The target is the arginine transport ATP-binding protein ArtM, from Bacillota.

Target sequence: MRVVIEKLNKKFKDHQVLKDVSLEVNDHEVVVVMGESGCGKTTLLRCLCDLEQPDAGKISLDDWVVYGGQSKLSRQERQRYHRLIGMVLQNYQLFPHRTVLENCCEAPVYQKLMNKQEAMVKARELLSQLNLLDQADQYPHTLSGGQKQRVAIARACMLQPEVLCFDEPTSALDANTIEQLYPLIDSLKEKMAVVIITHDEAFAKKVGTRVVRMHDINPLDEK

Starting minibinder sequence: MTYKLYGIMKGDILYIAFIDDNGNQIIPPALVFDADSEEDQEEVEAFLKVHAKDLNATYEIVDLR

Computed backbone of the complex, before any changes:
């Protein structure tokens, strides 16, 4: 799936965070958006993932305008938009009172995409591919940072996204765990478009098919 | 560790947040709803009731629109 962001704007009270930001992400690309803390990259990612409402601009998934069109998305269209774009947040955002398996199954069962048994089968398949099947009945607090991240990836993949977004995927990980991400990102690229926001230059050079500096697309980042 | 659970309406987005005693948030990114949909508001409230019971916590829907 191809993602096109056109002249996206976002302001919080008196603070402009995004000004006329444009970005294109093609299918089978790993686009890494680089920048310093506070440059707007998290806000950009949240707008793309429908977790933050832009003030102006346009967002398209292939030929489908999901923001900035003539009319608001219907409930069903918005649910489709959320299914097409998966997100892995910096702090993983796992339910602490749910097992690994339950975390993977919550969204697809709640959204009525599959029944509980179908979700458990799919989740176990994904967890096996990520070497987490033995942890399926464990809770997030028993997991390493790298294991939590792989659970968050499995959870995001349960909805069969065509775009997967990562917010600072290396910030809480040691060097050996970061190296384990390289082949995983490469395998995800074979199936979808990948968007990564980070300040980790070594990681960006290693996994990115294209690296975009935030200051080149957001003039406010110049300072 | 205790939690307070929220459905947060901001703009046209309704999302779920679990907030702990330290102010840290758990926001499941795949569970985002339409703030202008009464059906989605009812679904979020039902979701929050189940999780609040399991955590022995309170929940609230907050309108920041």
């Amino acid at each position: 799936m191809r993602v096109v962001i056109e002249k996206l704007n976002k302001k919080f009270k008196d603070h402009q965070v995004l000004k006329d930001v444009s970005l294109e992400v093609n299918d089978h690309e790993v686009v890494v958006v680089m920048g310093e803390s506070g440059c707007g990259k998290t806000t950009l990612l949240r707008c793309l993932c429908d977790l933050e409402q832009p003030d102006a601009g346009k967002i398209s998934l292939d030929d489908w305008v999901v923001y900035g069109g003539q009319s608001k998305l219907s409930r069903q269209e918005r649910q489709r938009y959320h299914r097409l774009i998966g997100m892995v947040l910096q702090n993983y955002q796992l339910f602490p009172h749910r097992t690994v398996l339950e975390n993977c199954c919550e969204a697809p069962v709640y959204q009525k995409l599959m029944n509980k048994q179908e979700a458990m089968v799919k989740a176990r398949e994904l967890l096996s591919q990520l070497n987490l099947l033995d942890q399926a009945d464990q809770y997030p607090h028993t997991l390493s940072g790298g294991q939590k991240q792989r659970v968050a990836i499995a959870r995001a993949c349960m909805l069969q996204p065509e775009v997967l977004c990562f917010d600072e995927p290396t910030s809480a990980l040691d060097a050996n765990t970061i190296e384990q991400l390289y082949p995983l990102i490469d395998s995800l690229k074979e199936k979808m478009a990948v968007v990564i926001i980070t300040h980790d230059e070594a990681f960006a050079k290693k996994v990115g098919t294209r690296v975009v500096r935030m200051h080149d697309i957001n003039p406010l980042d110049e300072k | 560790m205790t939690y307070k659970l929220y459905g947060i309406m901001k703009g046209d987005i309704l999302y779920i947040a679990f907030i702990d005693d330290n102010g840290n948030q758990i926001i499941p990114p795949a569970l985002v709803f339409d703030a202008d949909s009464e059906e989605d508001q009812e679904e979020v409230e039902a979701f929050l009731k189940v999780h609040a019971k399991d955590l022995n916590a309170t929940y609230e829907i907050v309108d920041l629109r």

Every complex here is a computed model, so each binding outcome is a prediction rather than a measurement.

We begin with p.Pro29Ser and p.His51Tyr, which together make a far poorer predicted binder. In the starting design, the binder's loop residue Pro29 rests against target Met87, while its helix residue His51 hydrogen-bonds to target His97 and Glu106. The variant cannot be placed reliably on ArtM. Serine may loosen the loop, or tyrosine may be too long for those hydrogen bonds, but we cannot separate the effects. The starting design remains our baseline.

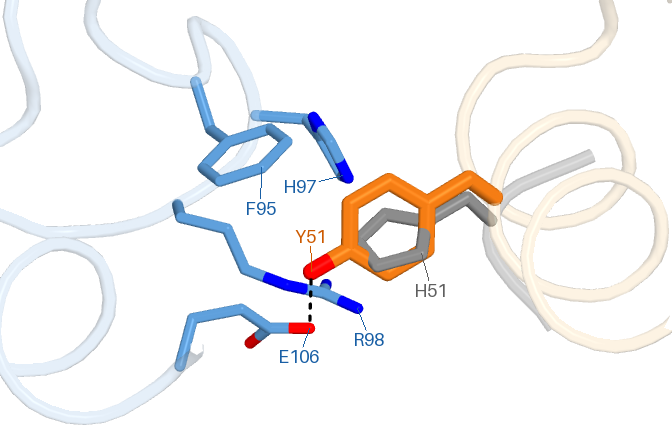
Binder edit p.His51Tyr, old side chain gray and new orange, with target Phe95, His97, Arg98 and Glu106 in blue. Here and below, any dashes link polar atoms that lie close in one sampled model; the text follows the consensus of the predictions, so the two can differ.

Round two pairs p.Asp12Glu with p.Val32Leu, and is predicted to be helpful. Both sit in binder loops. Glu12 keeps the salt bridge to target Arg78 and lies against target Gln53 and Lys72. Leu32 preserves valine's contact and backbone hydrogen bond with target His82, and also reaches target Leu51. Longer side chains of the same chemistry may fill this surface better. Both edits enter the baseline.

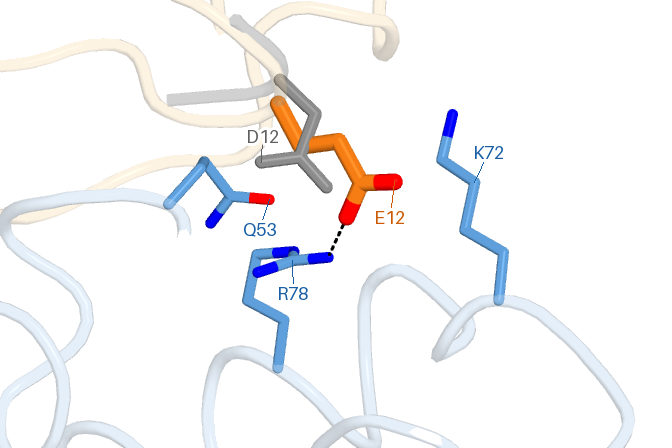
Binder edit p.Asp12Glu with target Gln53, Lys72 and Arg78.

Next, p.Phe18His is predicted to be very harmful. Phe18, on the binder's second strand, nestles against target Phe95 and His97; with histidine there, no dependable complex emerges. Since this edit stands alone, we can infer that a smaller, more polar ring suits the patch badly. We keep phenylalanine.

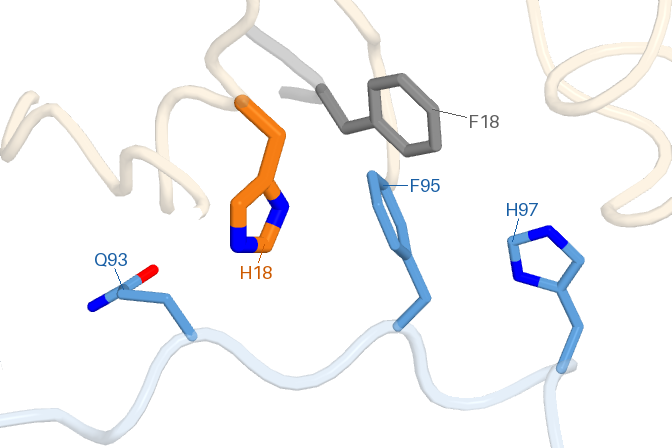
Binder edit p.Phe18His with target Gln93, Phe95 and His97.

In round four, p.Asp34Gln and p.Leu55Ser give a much poorer predicted binder. The binder's loop residue Asp34 lies against target Arg78, and its helix residue Leu55 against target His97. The variant's position is too uncertain to read new contacts. Losing a negative charge near arginine could matter, as could losing a hydrophobic side chain. Neither edit is kept.

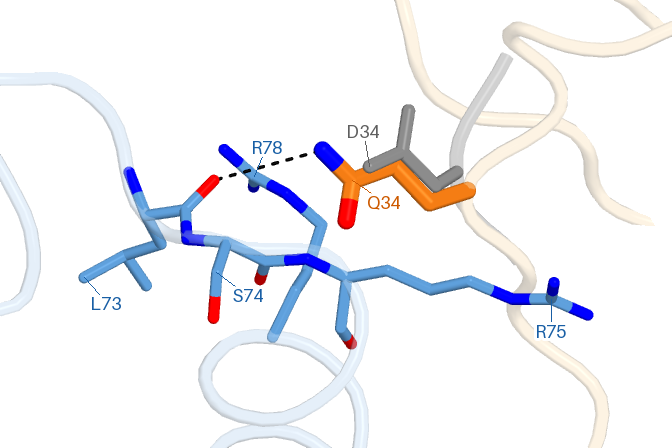
Binder edit p.Asp34Gln with target Arg75 and Arg78.

Now take p.Asp34Phe alone: it is predicted to be harmful. The ring touches target Arg75 and Gln79 as well as Arg78, but binder Leu32 loses its backbone hydrogen bond to target His82, and binder Asp36 its salt bridge to target Lys72. A bulky neutral residue seems to gain contacts at its neighbors' expense, so Asp34 stays.

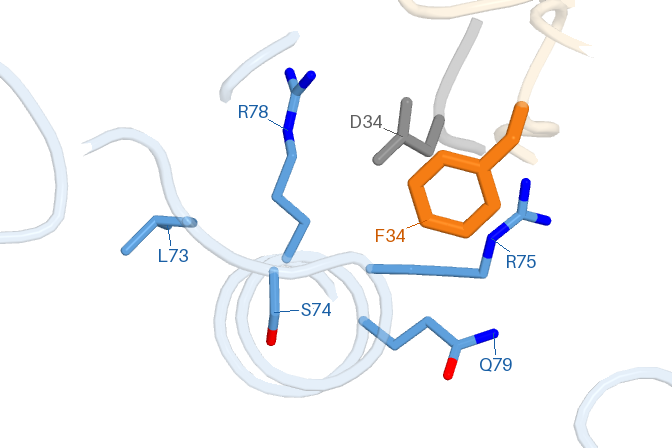
Binder edit p.Asp34Phe with target Arg75, Arg78 and Gln79.

Round six combines p.Ala30Asp and p.Glu43Lys, and yields a better predicted binder. In the binder's loop, Asp30 retains the backbone hydrogen bond to target Gln111 and adds contact with target Ala107 and Arg155. On the binder's helix, Lys43 gives up glutamate's contacts with target Tyr110 and turns a salt bridge with target Arg75 into a meeting of like charges. Plausibly an acid near Arg155 outweighs that cost, though this round isolates neither edit. Both are carried forward.

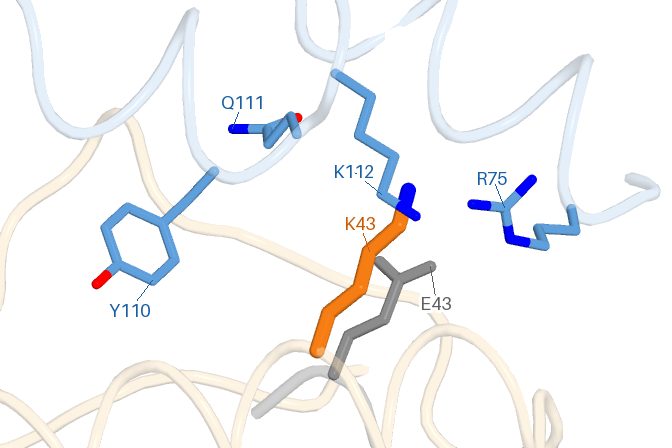
Binder edit p.Glu43Lys with target Arg75, Tyr110 and Lys112.

The reversion p.Glu12Asp is predicted to be harmless, with no clear gain. The shorter binder side chain still pairs with target Arg78 and adds a salt bridge to target Lys72. Either acid appears to serve in this loop, and the baseline keeps Glu12.

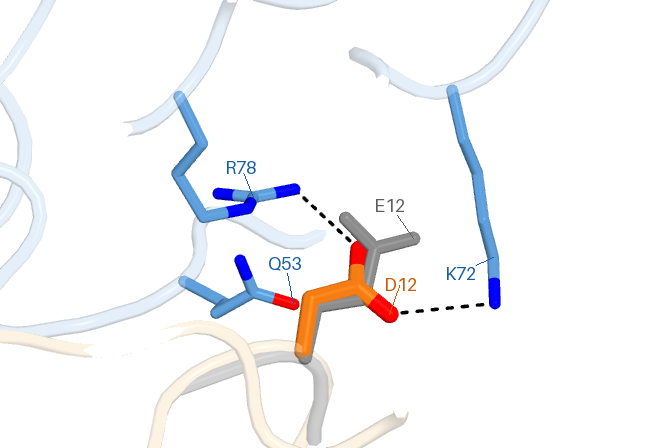
Binder edit p.Glu12Asp with target Gln53, Lys72 and Arg78.

With p.Leu55Thr, round eight produces a poorer predicted binder. Threonine still touches target His97, as leucine does, although binder Ile13 loses contact with target Gln53. The contacts explain little here; perhaps threonine, being smaller and less suited to a helix, supports this edge less well. Leu55 stays.

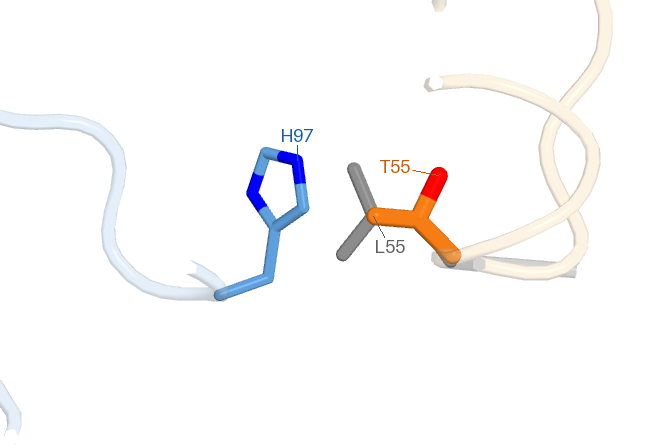
Binder edit p.Leu55Thr with target His97.

Then come p.Tyr3Leu and p.Leu31Lys, predicted to be strongly harmful together. Tyr3, on the binder's first strand, leans on target Pro96, and its loop residue Leu31 sits against target Phe95 and Ala107. The variant finds no convincing placement. Putting a charge into that nonpolar patch is a likely cost, but the lost tyrosine ring may contribute too. We drop both edits.

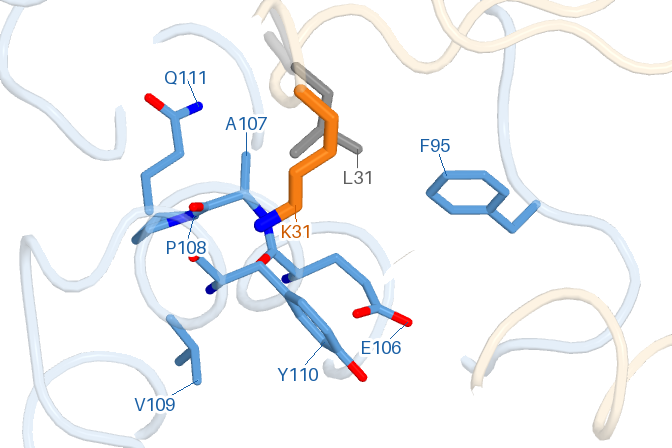
Binder edit p.Leu31Lys, overlaid on the earlier design's pose, with target Phe95, Ala107 and Tyr110.

Round ten brings p.Asp40Lys and p.Ala46Leu to the binder's helix, making a far poorer predicted binder. Lys40 replaces a salt bridge to target Arg75 with a nearby positive charge. Ala46 only grazes target Tyr110, and Leu46 finds no lasting partner. The backbone hydrogen bond from binder Leu32 to target His82 also disappears. Repulsion is the natural suspect, though it is not tested alone, and the baseline stands.

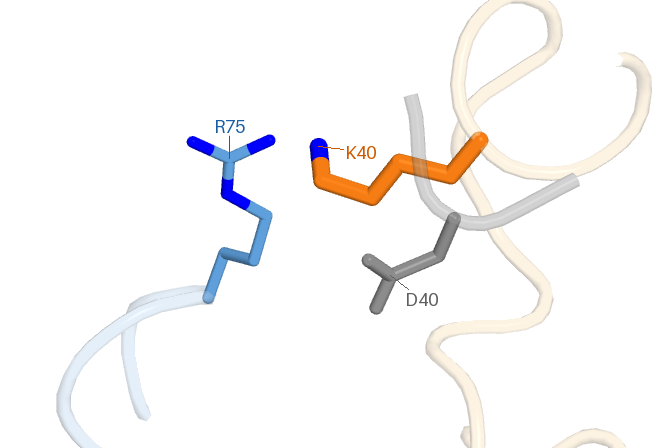
Binder edit p.Asp40Lys with target Arg75.

The pair p.Lys10Asn and p.Leu32Phe is predicted to be harmful. On the binder's first strand, Asn10 hydrogen-bonds to target Glu52, which the baseline's lysine only brushes. Binder Phe32 still touches target His82, but loses the backbone hydrogen bond there and the contact with target Leu51. The ring may be too bulky to seat the loop well. Neither edit goes forward.

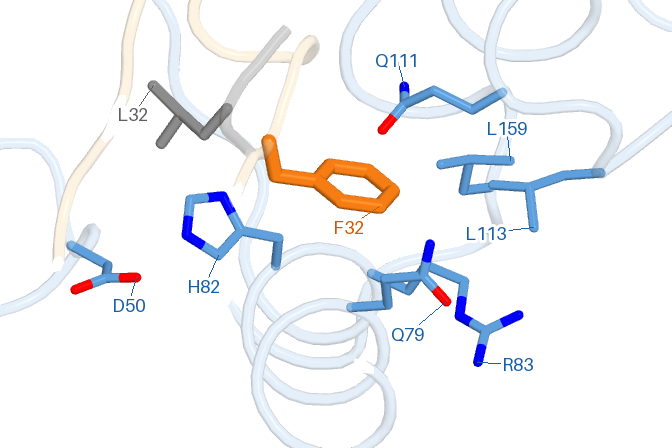
Binder edit p.Leu32Phe with target Asp50, Gln79 and His82.

In round twelve, p.Leu32Gln with p.Asp34Gly makes a much poorer predicted binder. Binder Gln32 keeps leucine's contacts and even adds a hydrogen bond to the backbone of target Cys49. Binder Gly34, however, loses aspartate's contact with target Arg75 and its salt bridge to target Arg78. That loss, or a floppier loop, could explain the result, as could burying a polar glutamine. The baseline is unchanged.

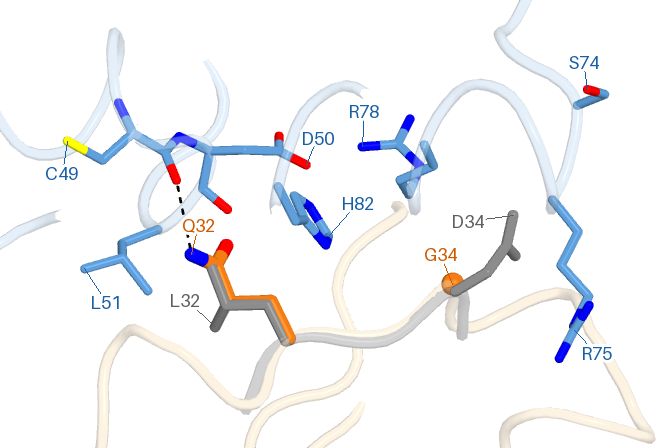
Binder edits p.Leu32Gln and p.Asp34Gly with target Cys49, Leu51, Arg75, Arg78 and His82.

Together, p.Glu12Asp and p.Asp54Glu are predicted to be harmless, leaving things about level. Binder Asp12 again pairs with target Lys72 as well as Arg78, and on the binder's helix Glu54 maintains aspartate's salt bridge to target Arg98. Both sites seem tolerant of length when the charge is preserved. We stay with the baseline.

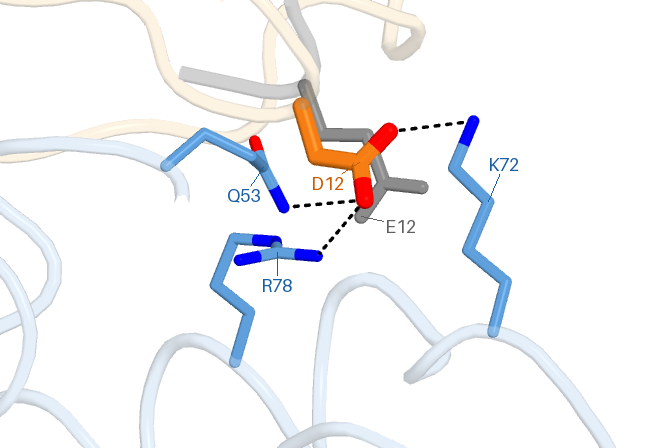
Binder edit p.Glu12Asp with target Gln53, Lys72 and Arg78.

Round fourteen tries p.Leu31Val and p.Val50Tyr, and the result is a poorer predicted binder. Binder Val31 still meets target Phe95 and Ala107, and the helix residue Tyr50 turns a glancing contact with target Arg98 into a hydrogen bond. Yet binder Leu32 loses its backbone hydrogen bond to target His82, and binder His51 its contact with Arg98. Either edit may unsettle its neighbor, and both are set aside.

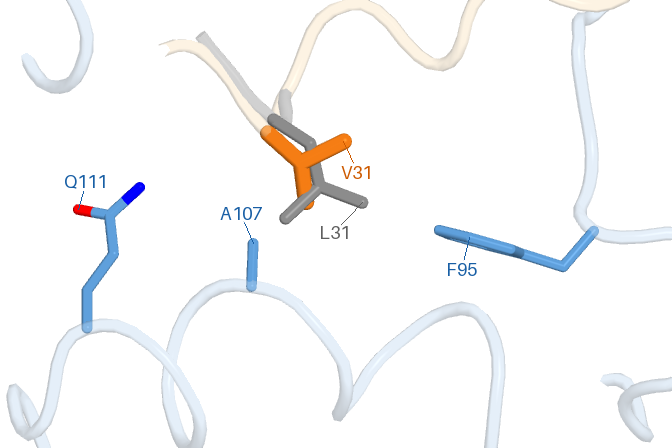
Binder edit p.Leu31Val with target Phe95, Ala107 and Gln111.

On its own, p.Lys43Ile is predicted to be helpful. This position on the binder's helix no longer holds a positive charge near target Arg75, and instead settles against target Tyr110. Nearby, binder Glu39 gains a salt bridge to target Lys112. Relief of repulsion and hydrophobic contact with the ring probably both contribute. Ile43 joins the baseline.

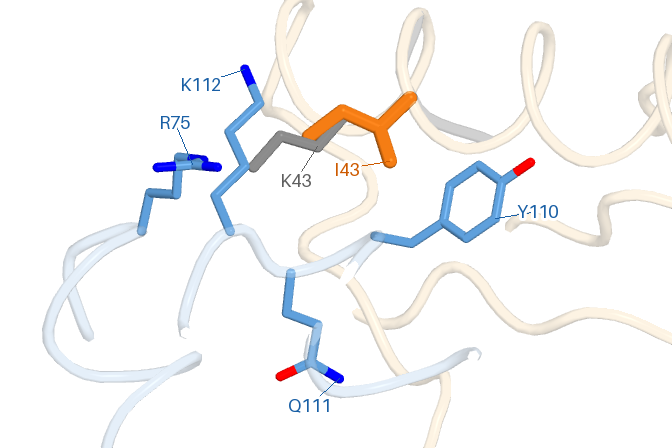
Binder edit p.Lys43Ile with target Arg75, Tyr110 and Lys112.

In round sixteen, p.Gln25Val and p.Ile26Met are predicted to be harmless, without evident benefit. Both lie on the binder's third strand. Position 25 hardly reaches target Gln93 either way, and Met26 covers target Gln93, Phe95 and Pro96 just as isoleucine does. One hydrophobic side chain apparently stands in for another, and the baseline holds.

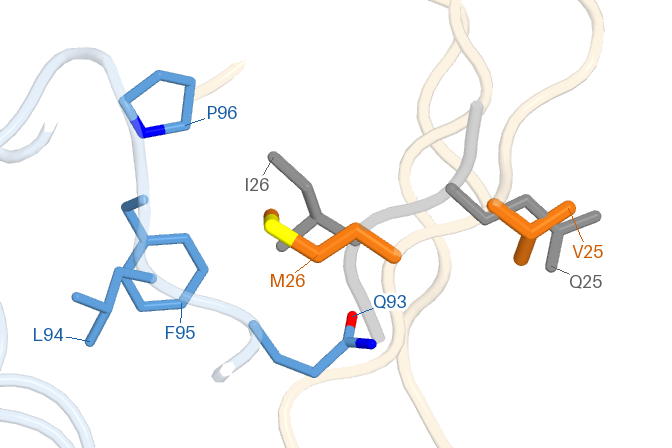
Binder edits p.Gln25Val and p.Ile26Met with target Gln93, Phe95 and Pro96.

With p.Pro29Ala we get an about equally good predicted binder. Binder Ala29 keeps proline's contact with target Met87 but not Leu89, while binder Ile27 picks up target Leu51. The proline ring therefore seems dispensable in this loop, although the edit is not adopted.

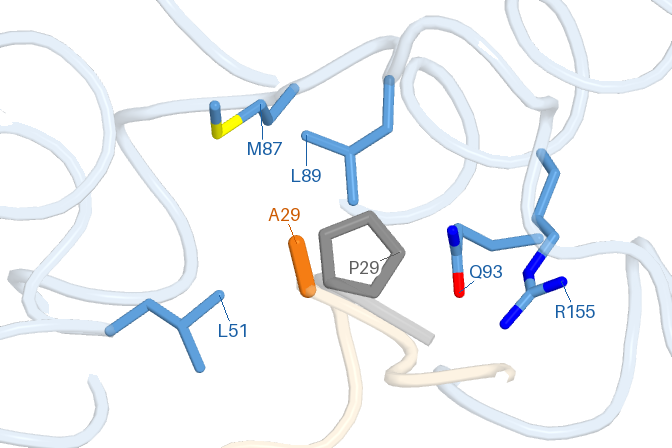
Binder edit p.Pro29Ala with target Leu51, Met87 and Leu89.

The best design overall is the one from round fifteen, carrying p.Asp12Glu, p.Ala30Asp, p.Val32Leu and p.Glu43Ile relative to the start. It is a far better predicted binder than the starting design, and its interface is modelled with confidence.

Final sequence: MTYKLYGIMKGEILYIAFIDDNGNQIIPPDLLFDADSEEDQEIVEAFLKVHAKDLNATYEIVDLR

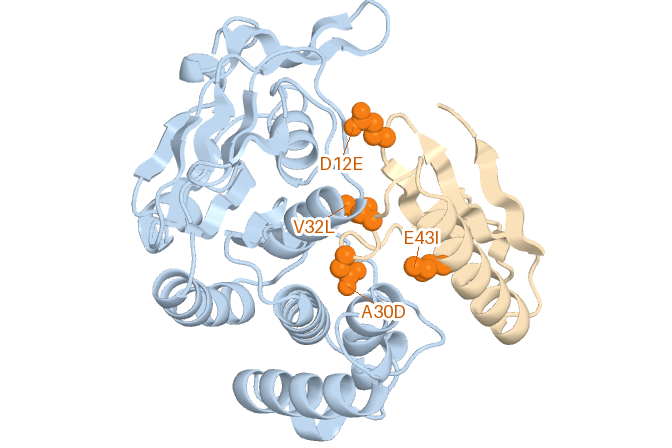
The final complex, with the target pale blue, the binder pale orange and side chains that differ from the start as orange spheres.

So what does ArtM want from a binder? The predictions favor nonpolar side chains around target Phe95, Pro96 and His97: on the binder, phenylalanine at 18, isoleucine or methionine at 26, and leucine at 31 and 55, with His51 hydrogen-bonding alongside. They also favor binder Ile43 against target Tyr110, and binder Leu32 against target Leu51 and His82, with its backbone hydrogen bond intact. Binder position 29 accepts proline or alanine.

Around these contacts, the predictions favor acids facing the target's arginines: binder positions 12 and 34 toward Arg78, 30 toward Arg155, 39 and 40 toward Arg75, and 54 toward Arg98. Either acid serves at 12 and 54. They disfavor histidine at 18, phenylalanine at 34 and small polar residues at 55, and prefer isoleucine to lysine at 43. Less certainly, because the evidence comes from paired edits, they also warn against lysine at 31 or 40, an aromatic or polar residue at 32, and tyrosine at 51.